Interviewer: How does a small protein grip a surface where exposed tryptophans and methionine lie among lysines, aspartates and free backbone groups? That is the problem at this site on a bacterial DUF547 domain-containing protein.

The target sequence is: MKKIFIILLFVIGSTNAKDKSLKAFFDHSLFNKLLSENVNTAGMIHYKAFMKSENFEKYLTSLTNADIKNLHKDAKLAFFINAYNAFVIKNVIDHWGILSPMDVKGFFDKIKFNLAGENLTLNEIEYERTLKIEPALSHFGLVCGAMSCPKLLPKAYSGKTVIAQLEKNGKDFLSDPYKNRLDKLNKVLYLSSIFKWFNNLFEKRYGSLVNTAKHFASDENRKFLENNKIEIKFLLYNWKLNKQ

The starting design, a 63-residue minibinder, is: MTLELTISLALRDSDGRRHWQGSFYDANGDLHVVEAVESSDDDAPSDAVRAELRRRAREVLAR

The two are predicted to dock like this:
């Protein structure tokens, strides 16, 4: 009797504290499965597969009803990145037949989505939520639906791995010649307009745009950037839809 | 004959400036996007931004 009572008290108290700590993340498994099935290794999206998907509607509902108050910093970052990317997909399928996000008035700045009880635009999710947590690396995970964006991963971001996922996607982004190009003959680094638009954030994080490029470059290109005087230019941004 | 632009706000730069995009399709069906920048916090593009987007779009079409 006394022994059973003592065991119940210790188990209840200890289990509750650990269970609350272990539950400080959001379940992205439905979105993870959809991405794994409908995004190829180049990050091109089979948007039609999300139309009339019961699992996509369930995931969107879970975002609306989310309680994110107790999520750790990285879990909130993953939540906002996944939400942004899901709402881009929803915007595309709600405007079926568009060839670019630019075909839709207010795609980023007027159309609102209910996220954890707030009505937010894609711009608000990006600037007022996501970039407040991680102002530099987040750009590699927020996929605006354009061909020139970083690729959409065929998996959801996880609070446990979000930083590593963003770092890897940044490396893939710098290595993709359609998005960034190193002209070794002329010693010109053609960077995505993302680095022009958010120059101060990357310079604050990495010291310079050349240093940013070195951080994410292949070993070969990093060595070239280290050993040469490099001129930086910026590529035109391709706003065509990133669809299969 | 009127140039029809779809005007969107896709981003703020790291200085907080709003980058307005004006998109249109040419006679061949190719997408073009031009941009104009302003520091205003208004929800809509100014008359100056609208005029600049139209001016840049006409330059693209004249090429």
């Amino acid at each position: 009797m006394k022994k059973i009572f003592i065991i119940l008290l210790f188990v209840i108290g200890s289990t509750n504290a650990k269970d609350k700590s272990l539950k400080a993340f959001f379940d992205h498994s439905l979105f993870n499965k959809l991405l794994s099935e409908n995004v190829n290794t180049a990050g091109m999206i089979h948007y039609k597969a999300f139309m009339k998907s019961e699992n996509f509607e369930k995931y969107l509902t879970s975002l609306t009803n989310a309680d994110i108050k107790n999520l750790h910093k990285d879990a909130k970052l993953a939540f906002f990145i996944n939400a942004y990317n899901a709402f881009v997909i929803k915007n595309v399928i709600d405007h079926w037949g568009i060839l670019s996000p630019m075909d839709v008035k207010g795609f980023f700045d007027k159309i609102k989505f209910n996220l954890a009880g707030e009505n937010l635009t894609l711009n608000e999710i990006e600037y007022e939520r996501t970039l407040k947590i991680e102002p530099a690396l987040s750009h590699f995970g927020l996929v605006c639906g354009a061909m020139s964006c970083p690729k959409l991963l065929p998996k959801a971001y996880s609070g446990k791995t979000v930083i590593a996922q963003l770092e890897k996607n940044g490396k893939d982004f710098l290595s993709d010649p359609y998005k960034n190009r190193l002209d070794k003959l002329n010693k010109v680094l053609y960077l995505s307009s993302i680095f022009k638009w958010f120059n101060n954030l990357f310079e604050k994080r990495y010291g310079s745009l050349v240093n940013t490029a070195k951080h994410f470059a292949s070993d070969e290109n990093r060595k070239f950037l280290e050993n040469n005087k490099i001129e930086i230019k910026f590529l035109l941004y391709n706003w065509k839809l990133n669809k299969q | 004959m009127t140039l029809e632009l779809t005007i969107s706000l896709a981003l703020r730069d790291s200085d907080g400036r709003r980058h307005w995009q004006g998109s249109f399709y040419d006679a061949n069906g190719d997408l073009h996007v031009v941009e104009a920048v302003e520091s205003s916090d208004d929800d809509a593009p100014s008359d100056a931004v609208r005029a600049e987007l139209r001016r840049r779009a006409r330059e693209v079409l004249a090429r």

Designer: It has to cover the greasy side chains while giving any polar group it buries a partner. The start uses three strands and nearby loops to reach the target around M102, W197 and W239. Every structure here, and every gain, loss or tie, is a computational estimate rather than a measurement.

Interviewer: Each variant is compared with the working design, the best so far. What does S14E do, in the binder's loop after the first strand?

Designer: The modelled interaction gets much weaker. S14 hydrogen-bonds to the backbone of target W197 and N200 and nestles against F198 and L201. With glutamate, no reliable bound arrangement emerges. I infer that this niche suits a small hydroxyl better than a long, charged side chain.

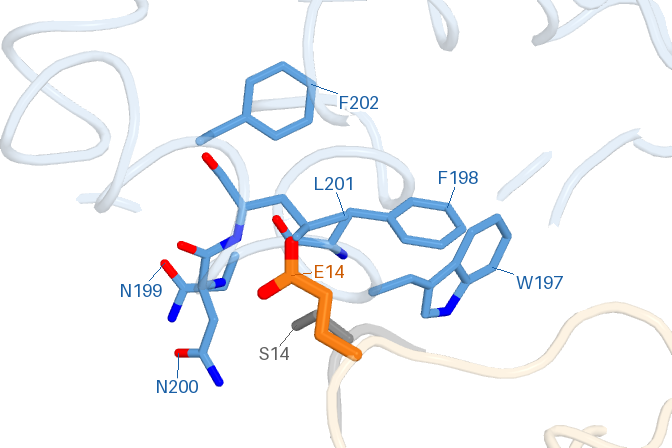
S14E overlaid on the earlier pose near target W197, F198, N200 and L201, with the old side chain gray, the new one orange and target residues blue. Only one of the repeated predictions is pictured each time, with dashes for its possible hydrogen bonds; the text counts only contacts that most of the models share.

Interviewer: What about E35D, on the binder's third strand?

Designer: It weakens the modelled interaction and leaves the placement uncertain. E35 only grazes target W197, and aspartate keeps the charge while losing one methylene, so the contacts offer little explanation.

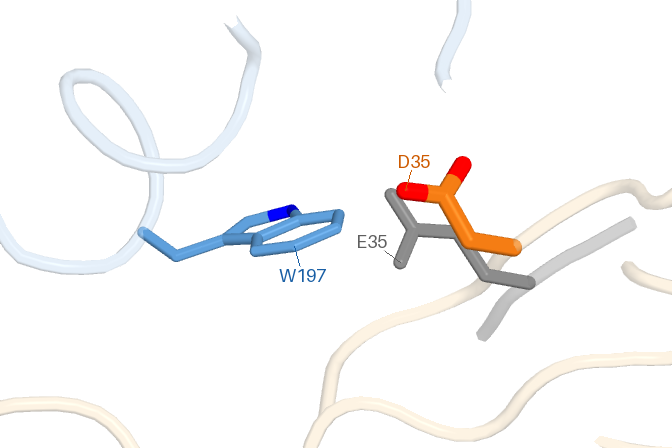
E35D beside target W197.

Interviewer: And Y25F, on the second strand?

Designer: The modelled interaction is weaker, with no dependable pose. Binder Y25 rests against target L99 and D103 and hydrogen-bonds to D103. Phenylalanine keeps the ring but lacks the hydroxyl, which suggests that this bond helps seat the binder.

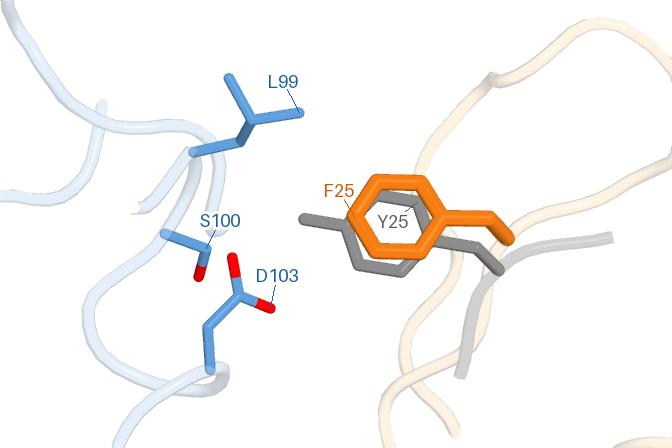
Y25F with target L99, S100 and D103.

Interviewer: How does S8H fare on the first strand?

Designer: The modelled interaction stays about the same. Serine just brushes target M102, whereas histidine lies against it and hydrogen-bonds to its backbone. Burying a polar ring may cost as much as those contacts return. The working design keeps S8.

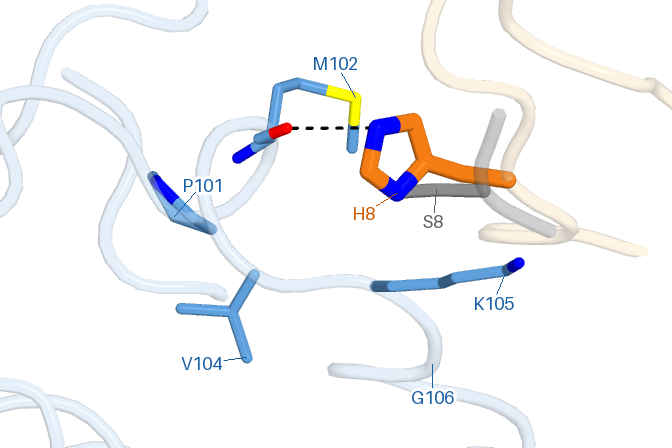
S8H near target M102, V104 and K105.

Interviewer: Suppose L9T, L11P, R12N and Q21E come together.

Designer: Then the modelled interaction gets far weaker, and the binder has no clear placement. Originally L9 meets target D109 and N123, L11 covers W197, R12 engages Y127 and forms a salt bridge with E128, and Q21 touches M102. Proline could disrupt the first strand because it lacks a backbone NH, but none of the four replacements can be singled out.

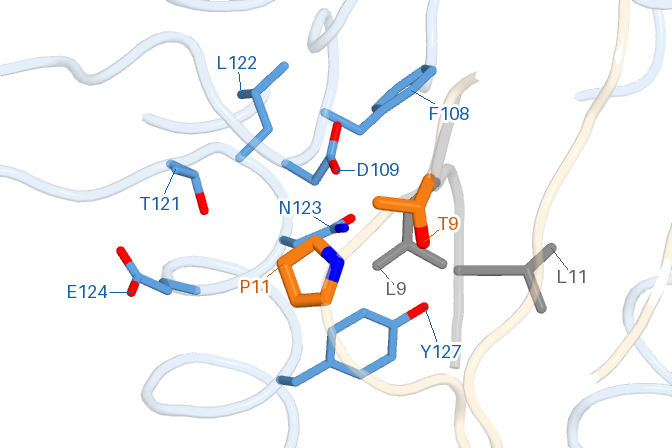
L11P and L9T overlaid on the earlier pose near target F108, D109, N123 and Y127.

Interviewer: What happens with A10E alone, midway along that strand?

Designer: A much weaker modelled interaction results. The methyl of A10 fits against target F108 and W239, while the glutamate variant finds no convincing fit. A carboxylate between those aromatic rings would probably be both crowded and cut off from water.

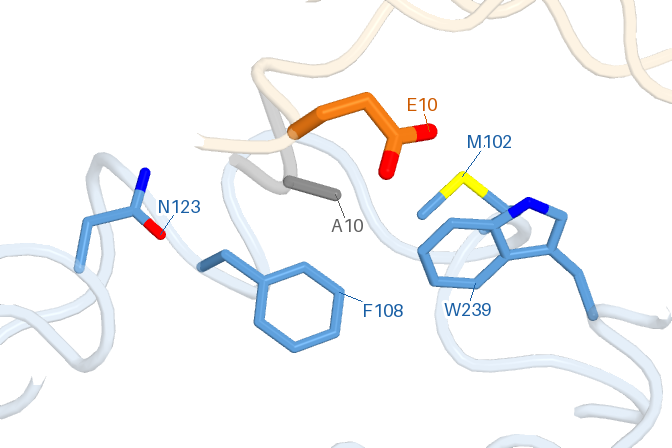
A10E overlaid on the earlier pose among target M102, F108, N123 and W239.

Interviewer: And D43W, in a binder loop beyond the third strand?

Designer: The modelled interaction weakens, and the pose becomes doubtful. D43 makes a backbone hydrogen bond to target K110. Tryptophan could in principle keep a bond of that kind, so I suspect its bulk sits poorly in this acidic loop.

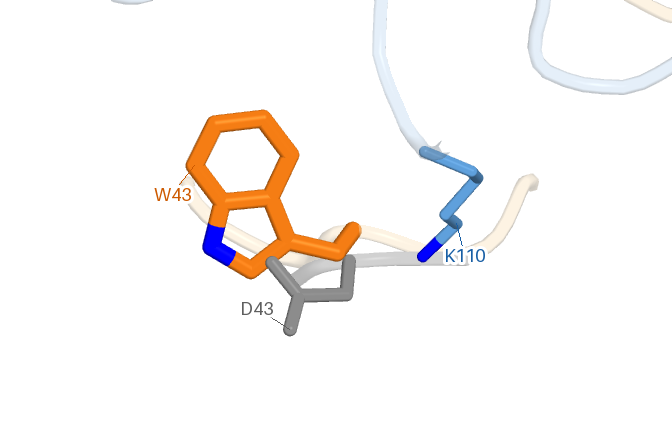
D43W beside target K110.

Interviewer: What about its neighbour, with A44E?

Designer: The modelled interaction gets stronger. Alanine has no consistent contact with the target, while glutamate reaches the edge of K110. The touch is light, but attraction between opposite charges is a plausible reason for the gain. E44 joins the working design.

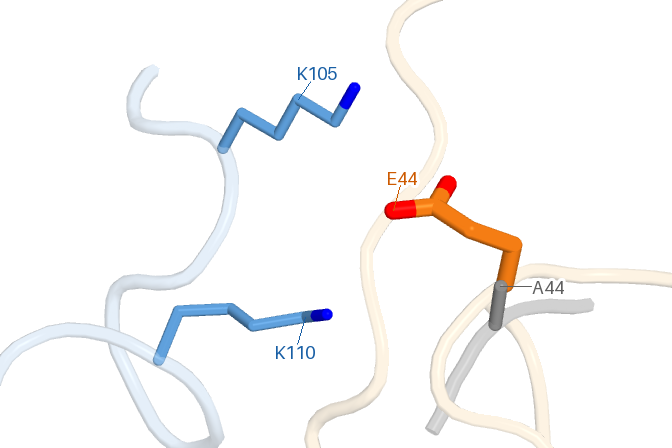
A44E with target K105 and K110.

Interviewer: On that background, what do I7V, L9I, D15S and E35I do together?

Designer: They make the modelled interaction much weaker, with no trustworthy complex. Binder I7 and E35 skim target K105 and W197, L9 leans on D109, and D15 hydrogen-bonds to N200. Serine may be too short to keep that bond, and the three new beta-branched side chains could alter the sheet's packing. Their effects cannot be separated.

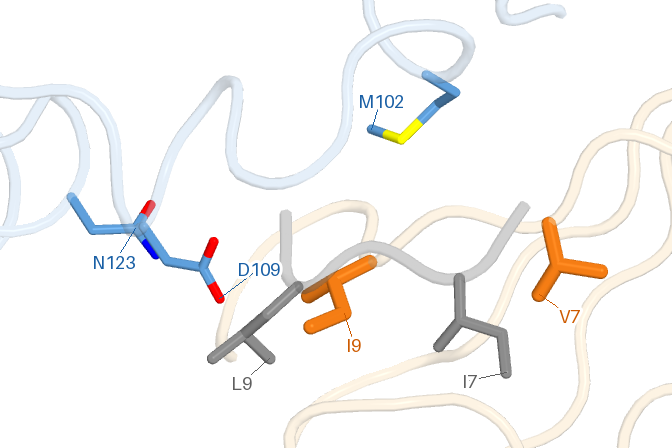
L9I and I7V near target M102, D109 and N123.

Interviewer: How about L31N, on the third strand?

Designer: Here the modelled interaction gets weaker. Leucine lies against target W239 and K240; asparagine only grazes those two, S100 and D103. Elsewhere binder T6 gains contact with D103, Q21 hydrogen-bonds to W239, and A10 trades F108 for M102. In this setting, those shifts apparently fail to repay the lost hydrophobic cover, and L31 stays.

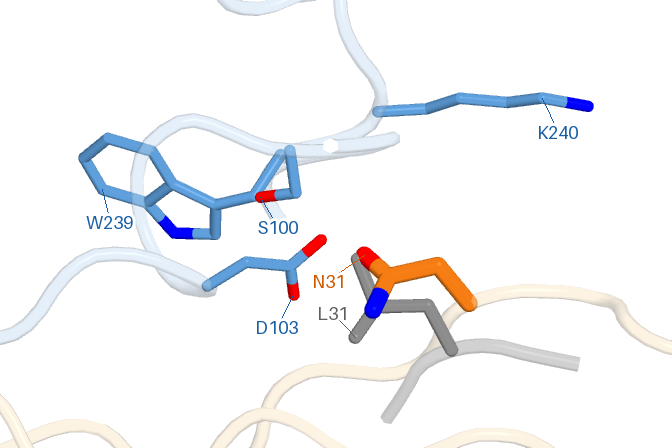
L31N among target S100, D103, W239 and K240.

Interviewer: What does E35D do now that E44 is present?

Designer: The modelled interaction is far weaker, again without a settled pose. The faint contact between binder E35 and target W197 still doesn't account for it, but keeping the negative charge is evidently not enough.

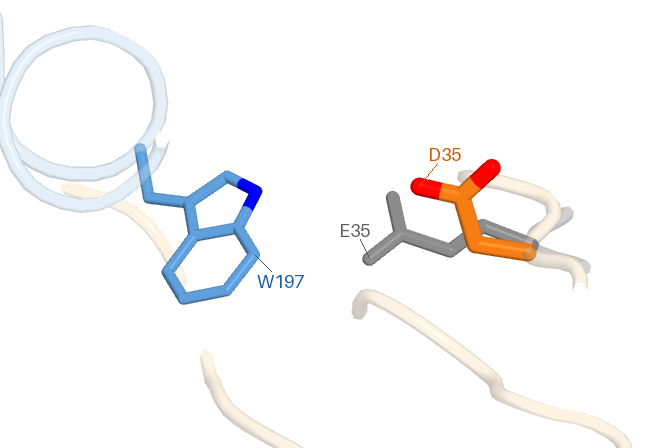
E35D next to target W197.

Interviewer: And Q21M, on the second strand?

Designer: That strengthens the modelled interaction. Both side chains lie against target M102, and binder A10 actually loses its contact with F108. The likely benefit is a better chemical match, since a flexible, nonpolar side chain replaces an amide that is costly to remove from water. M21 is carried forward alongside E44.

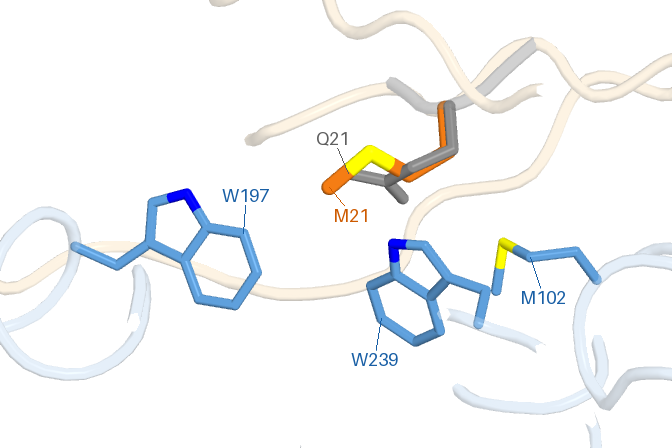
Q21M with target M102, W197 and W239.

Interviewer: What if the binder takes E35L?

Designer: The modelled interaction becomes much weaker, and the binder cannot be placed with confidence. Leucine might seem a natural neighbour for target W197, yet it fares poorly, as aspartate does. Glutamate's combination of length and charge may matter, possibly within the binder itself, though its slight target contact doesn't show how.

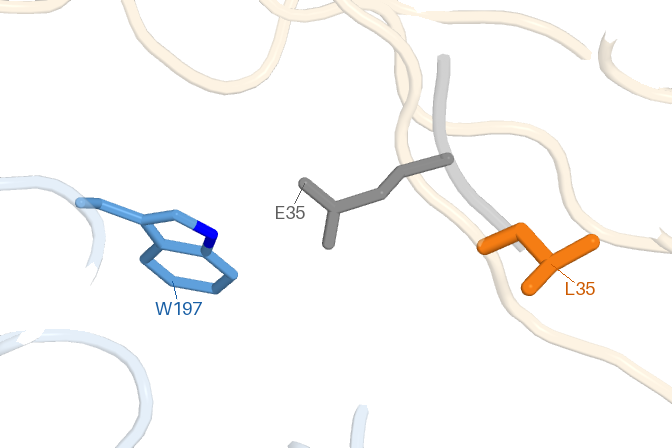
E35L overlaid on the earlier pose near target W197.

Interviewer: Take R12K, D13Q, L31Y and E44Y as a set.

Designer: The modelled interaction weakens sharply, leaving no credible pose. In the working design, R12 contacts target Y127 and pairs with E128, D13 rests on W197, L31 meets W239 and K240, and E44 now shows a salt bridge to K110. Tyrosine cannot supply that last charge pair, and it adds bulk at 31, but any of the four could contribute.

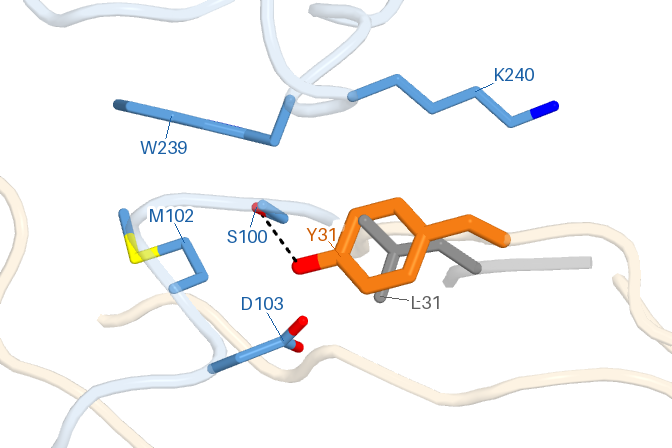
L31Y near target M102, D103, W239 and K240.

Interviewer: What about R12V, D13W, S14Q and S23L?

Designer: This variant also has a far weaker modelled interaction and an unresolved placement. Three replacements alter the binder stretch that meets target Y127, E128, W197 and N200. The other removes S23, which hydrogen-bonds to the backbone of M102. Glutamine may overfill the niche at 14, as I suspect glutamate does, though this variant doesn't isolate that.

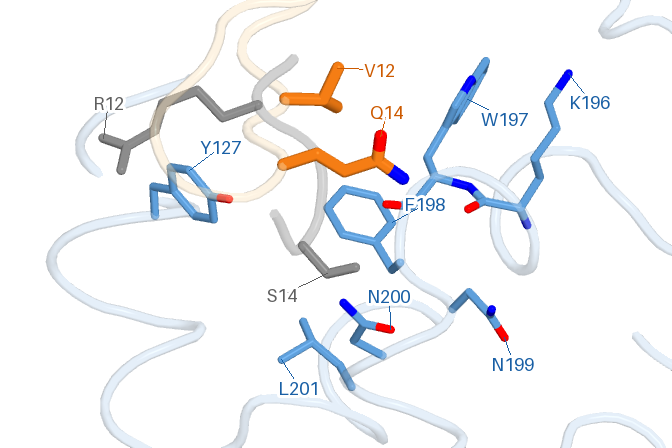
S14Q and R12V overlaid on the earlier pose near target Y127, W197, F198 and N200.

Interviewer: How does the binder's acidic loop respond to D43P?

Designer: The modelled interaction is essentially unchanged. The backbone hydrogen bond to target K110 disappears, and proline merely brushes D109 and K110. So neither that bond nor the charge at 43 looks essential, at least with E44 next door. This fits the idea that bulk is tryptophan's problem. The working design is left as it is.

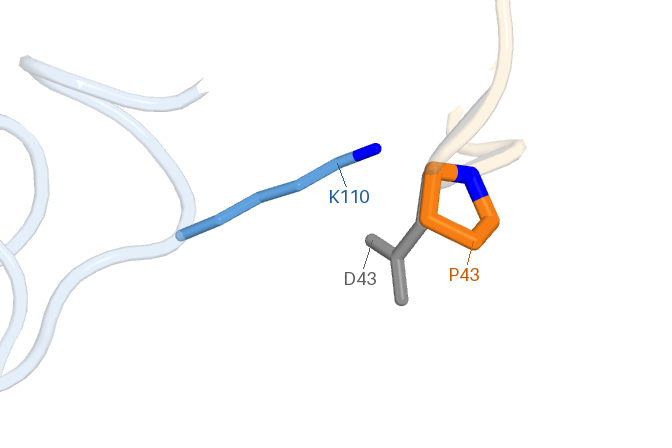
D43P beside target K110.

Interviewer: And L31N, this time with M21 in place?

Designer: The modelled interaction holds about level. Asparagine gives up leucine's contacts with target W239 and K240 but hydrogen-bonds to D103. Binder M21 now reaches W239, A10 meets M102, and S23 switches its hydrogen bond from the M102 backbone to D103. Methionine may take over covering the tryptophan, which would explain why losing leucine costs less than before. With no gain, L31 is retained.

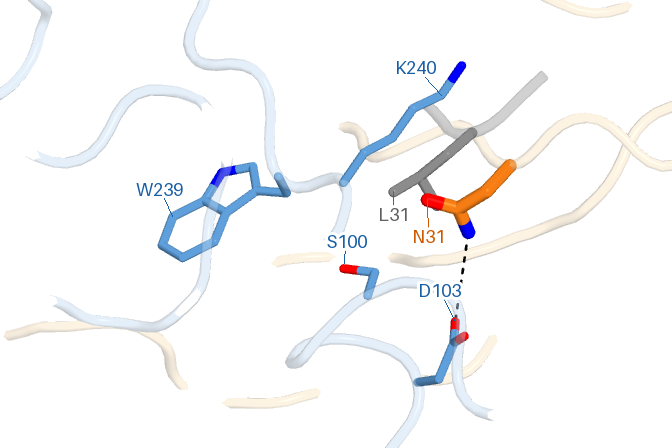
L31N with target S100, D103, W239 and K240.

Interviewer: What comes of combining E4K, S23A, L31N and D43P?

Designer: The modelled interaction gets stronger, and this becomes the working design. Position 4, in a binder loop, has no lasting target contact with either side chain. A23 replaces serine's hydrogen bond with nonpolar contact to target M102. N31 lies against L99 and hydrogen-bonds to D103, while P43 just skims K110. Elsewhere binder S8 bonds to the V104 backbone, A10 meets M102, and M21 reaches W239.

A more continuous nonpolar patch around M102, with polar partners at its rim, is a reasonable explanation. L31N and D43P are each neutral alone on this background, but E4K and S23A never appear alone, so the credit belongs to the combination.

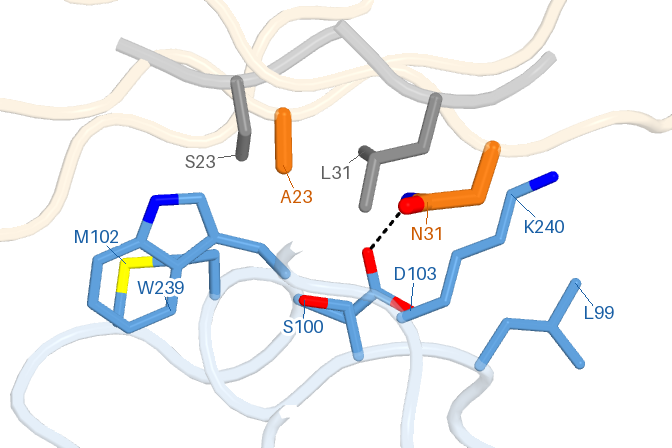
L31N and S23A among target L99, M102, D103 and W239.

Interviewer: Which design is best overall?

Designer: That last one, carrying E4K, Q21M, S23A, L31N, D43P and A44E. Its modelled interaction is much stronger than the start's, and its interface is predicted with confidence, although whether it really binds is unknown.

Its sequence is: MTLKLTISLALRDSDGRRHWMGAFYDANGDNHVVEAVESSDDPEPSDAVRAELRRRAREVLAR

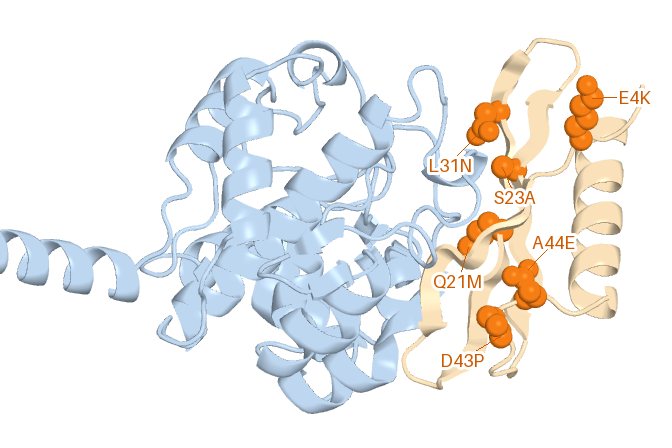
The whole final complex, with the target pale blue, the binder pale orange and side chains that differ from the start as orange spheres.

Interviewer: So what does this target want from a binder?

Designer: The predictions favor a nonpolar centre over target M102 and W239, built from binder A10, M21, A23 and V33, with a small side chain at 10 and a flexible hydrophobic one at 21. Around target W197, the final model has binder L11, D13 and H19 in contact, a compact S14 bonding to the target backbone, and D15 bonding to N200.

At the rim, they favor the hydroxyl of binder Y25 facing target D103, and a glutamate at 44 within reach of K110. Asparagine at 31 can also serve D103, apparently best when M21 covers W239. Histidine at 8 and proline at 43 are tolerated, with no gain on their own.

They argue against glutamate at 10 or 14, phenylalanine at 25, tryptophan at 43, and aspartate or leucine in place of E35, however minor its contact looks. Sets of replacements that rework binder positions 9 to 15 all fare poorly, so the predictions favor keeping that stretch intact.